Designing a minibinder against Cas2

The target is the CRISPR-associated endoribonuclease Cas2.

Target sequence: MYLIVVYDVDVSRVNSVRKTLRQFLNWIQNSVFEGELAESDFLELKDRLKKITKGEDSIIFFKFKAKYSFEKIIVGKDKSPVDNLI

Starting binder sequence: DKVREKLIEKLYQIIEIMREGLRTGDKEEMIRKIQEVFAEMERIAKEANDKKGRRRVRALKRAVMYYLEEADIDPDEGIEIAIEIVKQAIEMLQ

Predicted complex (target, then binder):
């Protein structure tokens, strides 16, 4: 599955959350990570993050079946018969 | 509750603004309107003393604005990703 992860956590925990996320996903910018994960790795990531966060922290996982929603749009433009005729 | 229902309504507004941006091509107006709705959502969460909800709104806004303004991808693709992000946020609140 392809994940986009964003968070807003207390400053005392932000370095631990970032360090954990870097082990599984690609850092994109401040508080934003993305990448492809197997379901077992996603469950492990959630478990680790749950152990190091508190109730007021927010971590949100947006799930995509694959990177296909981005690559499909780009490939569709590149594979268009109109583009090939031009 | 009423706060959650109000936040869900605002998220649907954001989706409609983005759909309109796709139709018109006016990305700057789309972004301006979306930022206004996110600011209203933060005020709603603040007035409810919902600290976690405020953090959630801020985190969601970061994701949406990244794909609308910062990501090195086709602008229309960025809007479609942002729409899906907001749809998933609605599902989490329901």

All structures and binding effects here are model predictions, and experiments might show something different.

1. We begin with A63L, in the binder's third helix, where Ala63 rests against Val6 of the target. The mutant ranks better than the starting design and becomes the parent, the best design so far, on which we build. Leucine keeps Val6 and also reaches the target's Ile4, Val32 and Phe62. It probably fills a hydrophobic space that alanine leaves open, a gain that seems to outweigh the loss of a hydrogen bond from binder Tyr67 to target Glu34.

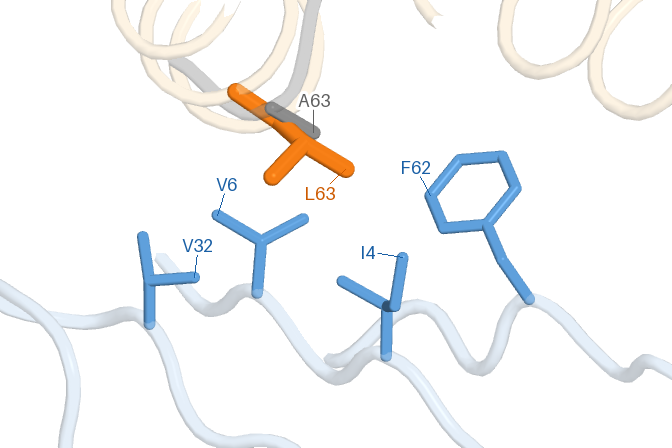
A63L is shown with target Ile4, Val6, Val32 and Phe62, with the old side chain in gray, the new one in orange and target residues in blue. Throughout, dashed lines are the polar contacts of just the one model drawn; a bond that most other predictions lack is treated as absent in the text.

2. Next comes A89M, in the fourth helix, where alanine only grazes the target's Phe62. This mutant comes out ahead in the prediction, and we carry it forward. Methionine reaches target Ile60, so its long, flexible side chain likely covers more of the nonpolar surface. Elsewhere, binder Arg55 gains a hydrogen bond to the backbone of target Val9.

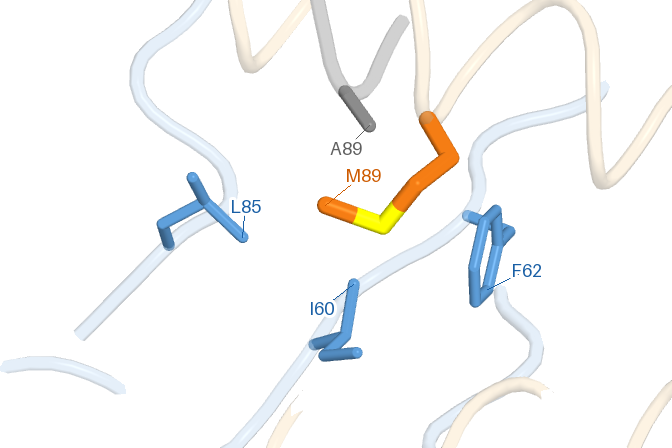
A89M is shown with target Ile60, Phe62 and Leu85.

3. K52T/R58K changes two residues in the third helix. Lys52 lies against target Glu56 and hydrogen-bonds to the backbone of Gly55 and Asp57, while Arg58 forms a salt bridge with target Asp8. The pair ranks worse, so the parent stays. Threonine keeps Gly55 and Glu56 but loses the bond to Asp57, and lysine, though still positive, hardly meets Asp8. Either loss could be responsible, and the return of the bond from binder Tyr67 to target Glu34 does not compensate.

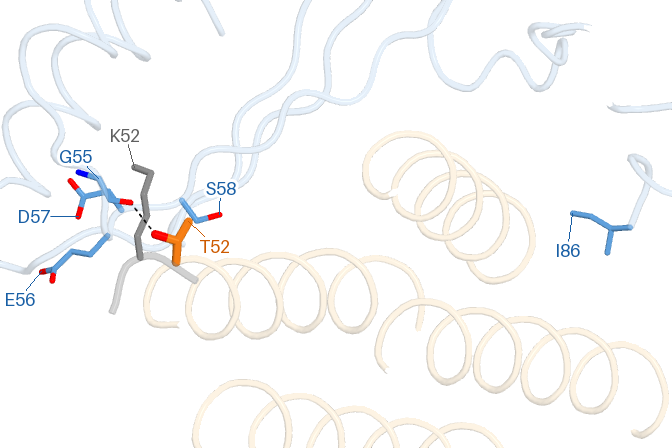
K52T is shown with target Gly55, Glu56, Asp57, Ser58 and Ile86.

4. With E80L we replace a glutamate in the fourth helix that just brushes target Ile73. The ranking is essentially unchanged, and we keep the parent. Leucine does settle against target Ile74, but this contact may be too peripheral to matter.

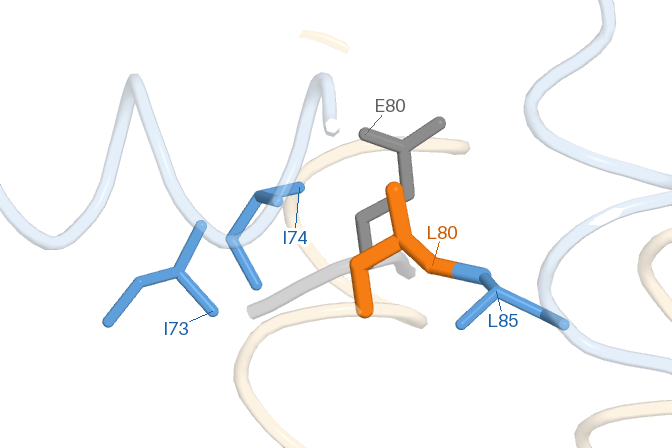
E80L is shown with target Ile73, Ile74 and Leu85.

5. R58Q takes the arginine that pairs with target Asp8 and changes it alone. The mutant falls behind the parent in the prediction and is dropped. Neutral glutamine scarcely reaches Asp8, and new contacts elsewhere, from binder Lys51 to target Glu56 and binder Met92 to target Pro81, do not make up the difference. Since lysine also misses the salt bridge, arginine's reach and broad charged tip probably both count.

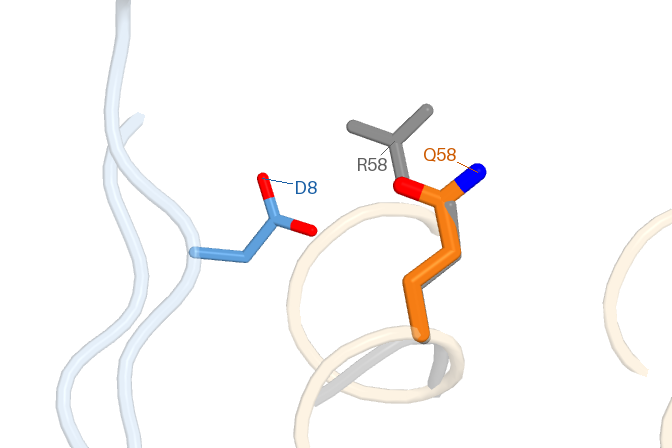
R58Q is shown with target Asp8.

6. Now consider Y67W, in the third helix, where the parent's tyrosine contacts target Ile4 and Phe70. It ranks worse, and tyrosine stays. Tryptophan holds on to Ile4 but loses Phe70, which suggests that the larger ring system fits this spot less well.

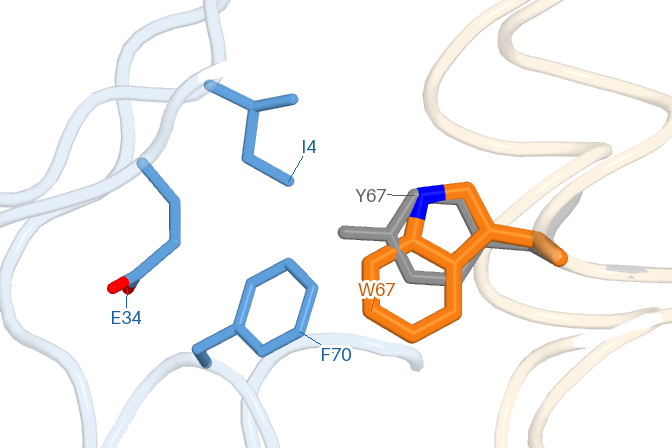
Y67W is shown with target Ile4, Glu34 and Phe70.

7. R54Q/E77Q puts a glutamine in both the third and fourth helices. Arg54 has no lasting contact with the target, and Glu77 only skims target Ile73. The prediction puts this mutant ahead, making it the new parent. Neither glutamine engages the target consistently, although binder Tyr67 regains its hydrogen bond to target Glu34. The benefit may be indirect: the contacts do not fully explain it, and we cannot credit either substitution alone.

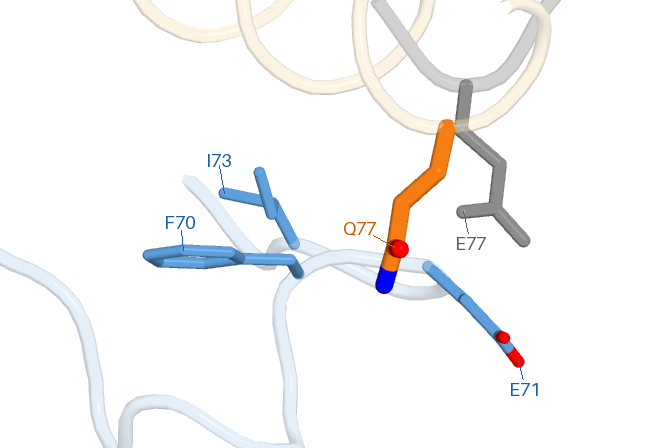
E77Q is shown with target Phe70, Glu71 and Ile73.

8. L60Y concerns a leucine in the third helix that makes only slight contact with target Phe62. The mutant ranks far worse and is set aside. Tyrosine reaches target Ile60, and binder Tyr67 and Ile81 pick up target Phe70 and Ile74. However, binder Leu63, Tyr67 and Glu84 lose their respective contacts with target Val32, Glu34 and Phe64. The bulky, hydroxyl-bearing ring probably disturbs how the helices sit on the target.

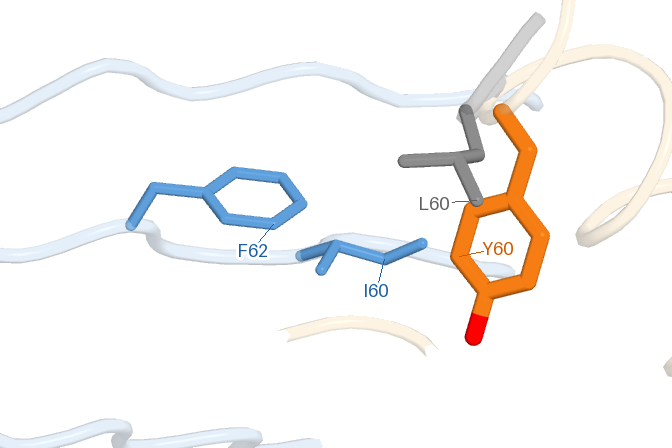
L60Y is shown with target Ile60 and Phe62.

9. G21A takes us to the first helix, where glycine makes no persistent contact with the target. The mutant ranks level with the parent, which we retain. Alanine generally suits a helix better than glycine, but it too stays clear of the target, and any added stability does not show in the ranking.

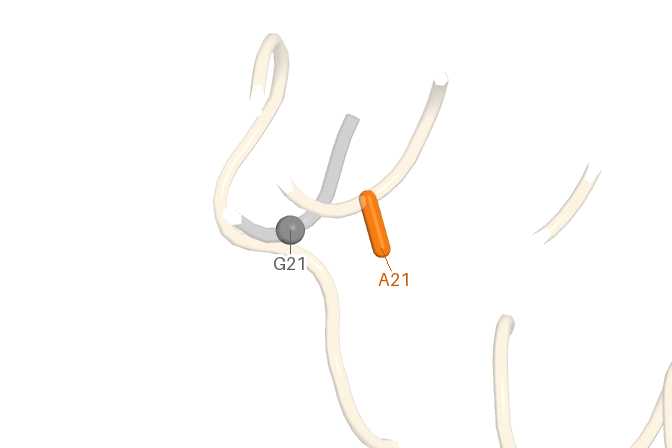
G21A is shown with no target residue close enough to draw.

10. In R55Q, we change a third-helix arginine that forms salt bridges with target Asp8 and Asp10, lies against Val9 and Asp57, and hydrogen-bonds to the Val9 backbone. This one comes out far behind in the prediction, and the parent stands. Glutamine still touches Asp8 and finds the backbone of target Glu56, but the salt bridges vanish. Binder Lys52 also slips off Glu56, while binder Arg56 gains target Ile60. The likely cause is the loss of a long, positive side chain amid acidic residues.

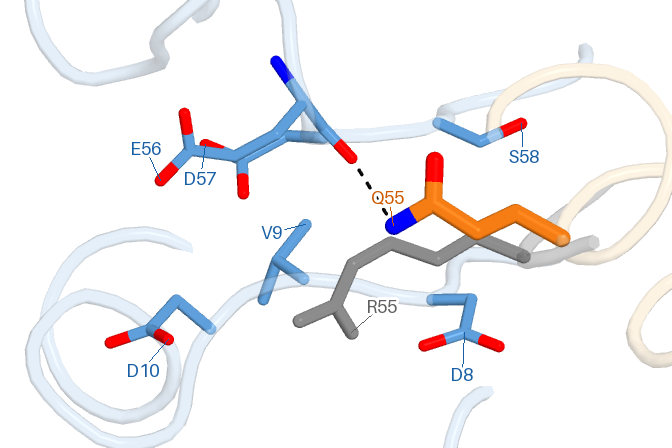
R55Q is shown with target Asp8, Val9, Asp10, Glu56, Asp57 and Ser58.

11. Next door, R56A shortens an arginine that lightly touches target Ser58, Ile60 and Leu85. The ranking hardly moves, so the parent is kept. Alanine still grazes Ser58 and Ile60. Binder Lys52 loses its bond to the backbone of target Ile86, and binder Met92 loses target Asn84 and Leu85. Apparently neither this arginine nor those contacts with the target's tail contribute much.

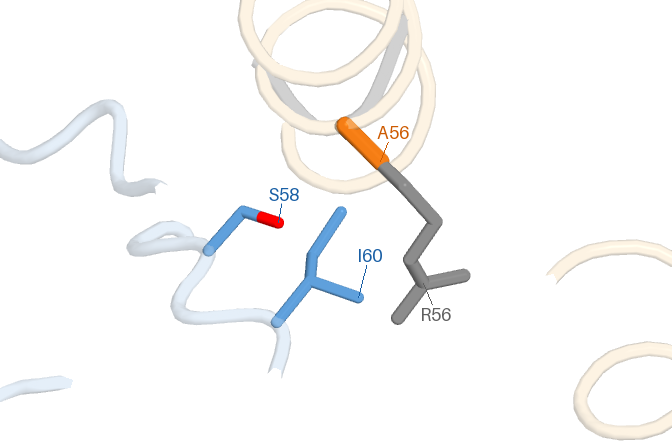
R56A is shown with target Ser58 and Ile60, with the old binder laid onto the new pose.

12. We return to the fourth helix for I85M, where isoleucine sits against target Phe62. The mutant ranks worse and is not kept. Methionine touches the same ring, so the contacts alone do not explain the result. Perhaps the branched, more rigid isoleucine fits more snugly.

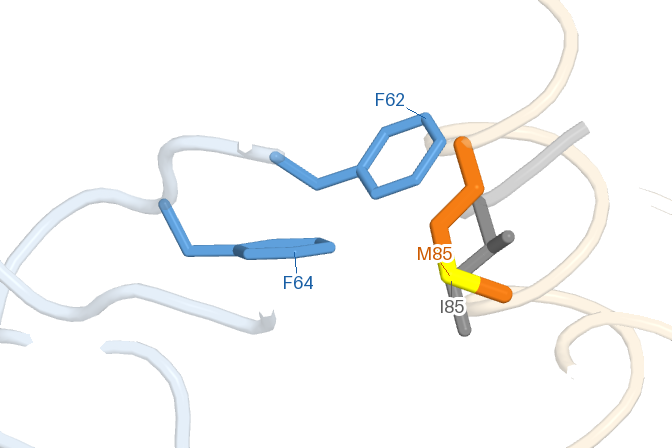
I85M is shown with target Phe62 and Phe64.

13. I85A puts a much smaller residue in place of that same isoleucine beside target Phe62. The prediction places it far behind the parent, so Ile85 remains. Alanine still contacts Phe62, as binder Leu60 now does, but binder Leu63 loses target Val32, and some contacts with the target's tail go too. Taken with methionine, this suggests that the position needs both nonpolar bulk and a particular shape.

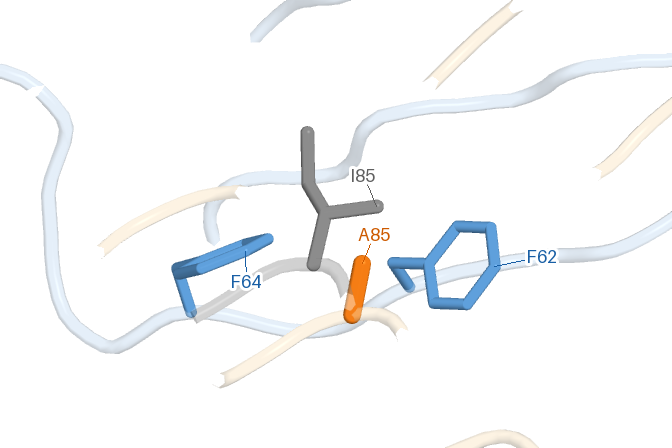
I85A is shown with target Phe62 and Phe64.

14. K51R/L63A combines two third-helix substitutions. Lys51 lies against target Glu56, and Leu63 contacts target Ile4, Val6, Val32 and Phe62. Together they rank worse, and neither is carried forward. Arginine adds a salt bridge to Glu56, while alanine retains only Val6. Our first mutant points to the loss of leucine as the likely cause, though the effect of Arg51 alone remains unknown.

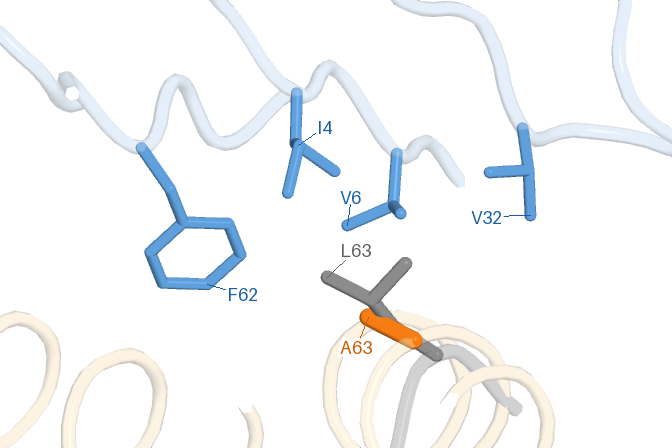
L63A is shown with target Ile4, Val6, Val32 and Phe62.

15. K87S replaces a fourth-helix lysine that has no regular partner on the target. Mutant and parent rank about equally, and we stay with the parent. Serine finds no partner either, so this position probably has little role in predicted binding.

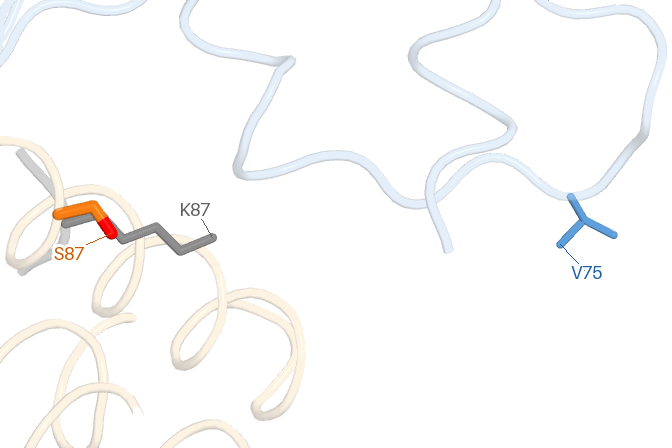
K87S is shown with target Val75.

16. L60K revisits the leucine at the edge of target Phe62. The mutant ranks far worse and is discarded. The prediction gives no reliable placement on the target, so we cannot describe new contacts. A charge may be costly in these nonpolar surroundings. With tyrosine also faring badly, Leu60 seems to support the binder's fold or fit despite its slight direct contact.

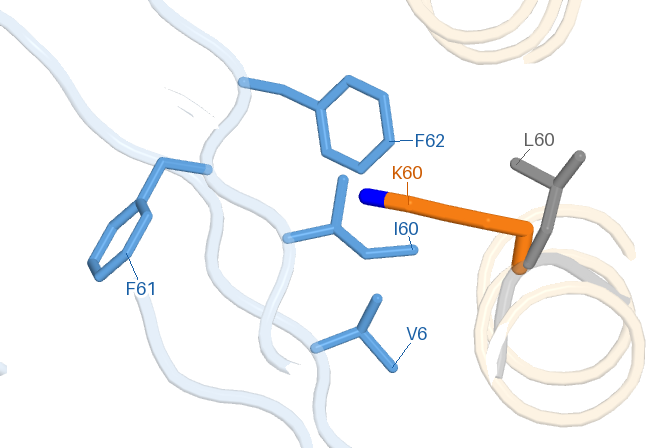
L60K is shown with target Val6, Ile60, Phe61 and Phe62, with the mutant laid onto the earlier design's pose.

17. R62W changes a third-helix arginine that hydrogen-bonds to the backbone of target Tyr7 and leans on Ser31. It comes out behind in the prediction, leaving the parent in place. Tryptophan contacts target Asp8 and Ser31 but loses the backbone bond. A large aromatic group is probably a poor exchange for a flexible, positive hydrogen-bond donor at this polar spot.

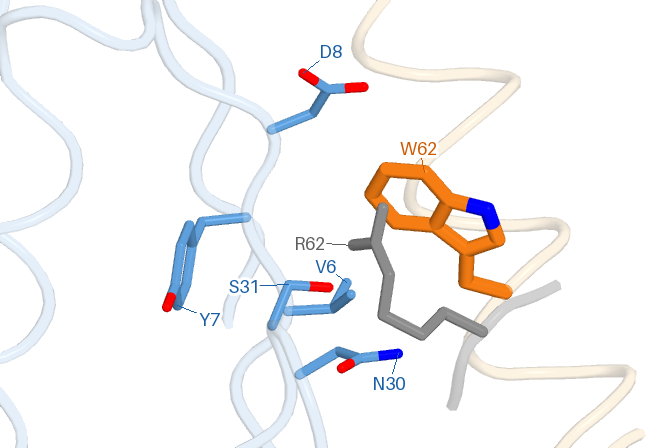
R62W is shown with target Val6, Tyr7, Asp8, Asn30 and Ser31.

The best design overall is therefore the seventh mutant, which carries R54Q/A63L/E77Q/A89M. It ranks far better than the starting design, and its interface is predicted with confidence.

Final binder sequence: DKVREKLIEKLYQIIEIMREGLRTGDKEEMIRKIQEVFAEMERIAKEANDKKGQRRVRALKRLVMYYLEEADIDPDQGIEIAIEIVKQMIEMLQ

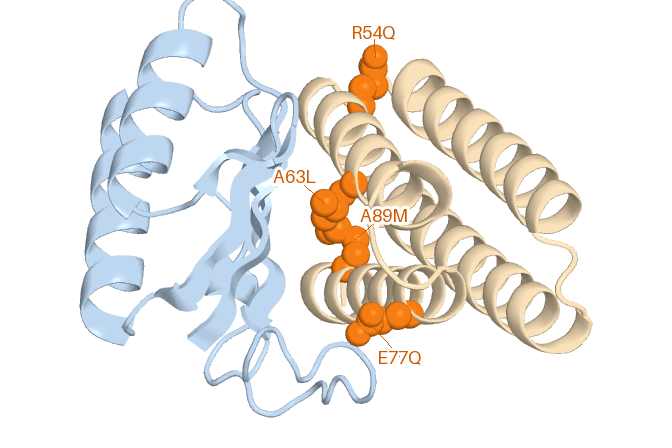
The final complex is shown with the target in pale blue, the binder in pale orange and side chains that differ from the start as orange spheres.

So what does this target want from a binder? The predictions favor well-fitted nonpolar side chains over the target's strands. On the binder, that means Leu63 against target Ile4, Val6, Val32 and Phe62, Ile85 against Phe62, and Met89 against Ile60 and Phe62, with Leu60 in support. They also favor tyrosine over tryptophan at binder position 67, beside target Ile4 and Glu34. Binder Ala59, Tyr66, Ile81, Glu84, Gln88 and Met92 extend the modelled interface, but their preferences are untested.

Around the target's Asp8 and Asp10, the predictions favor arginines: binder Arg55 above all, Arg58 for its salt bridge to Asp8, and Arg62 for its bond to the Tyr7 backbone. Binder Lys52 holds the target's neighboring loop from Gly55 to Asp57, although it is never changed alone. Glutamines at binder positions 54 and 77 are favored as a pair, for unclear reasons, while the substitutions at 21, 56, 80 and 87 make little difference.

The predictions argue against neutralizing the arginines near target Asp8, shrinking binder position 63 or 85, and putting tyrosine or lysine at 60. Tryptophan at 62 or 67 and methionine at 85 also fall behind, so extra size or length is favored only where the side chain suits the space and chemistry around it.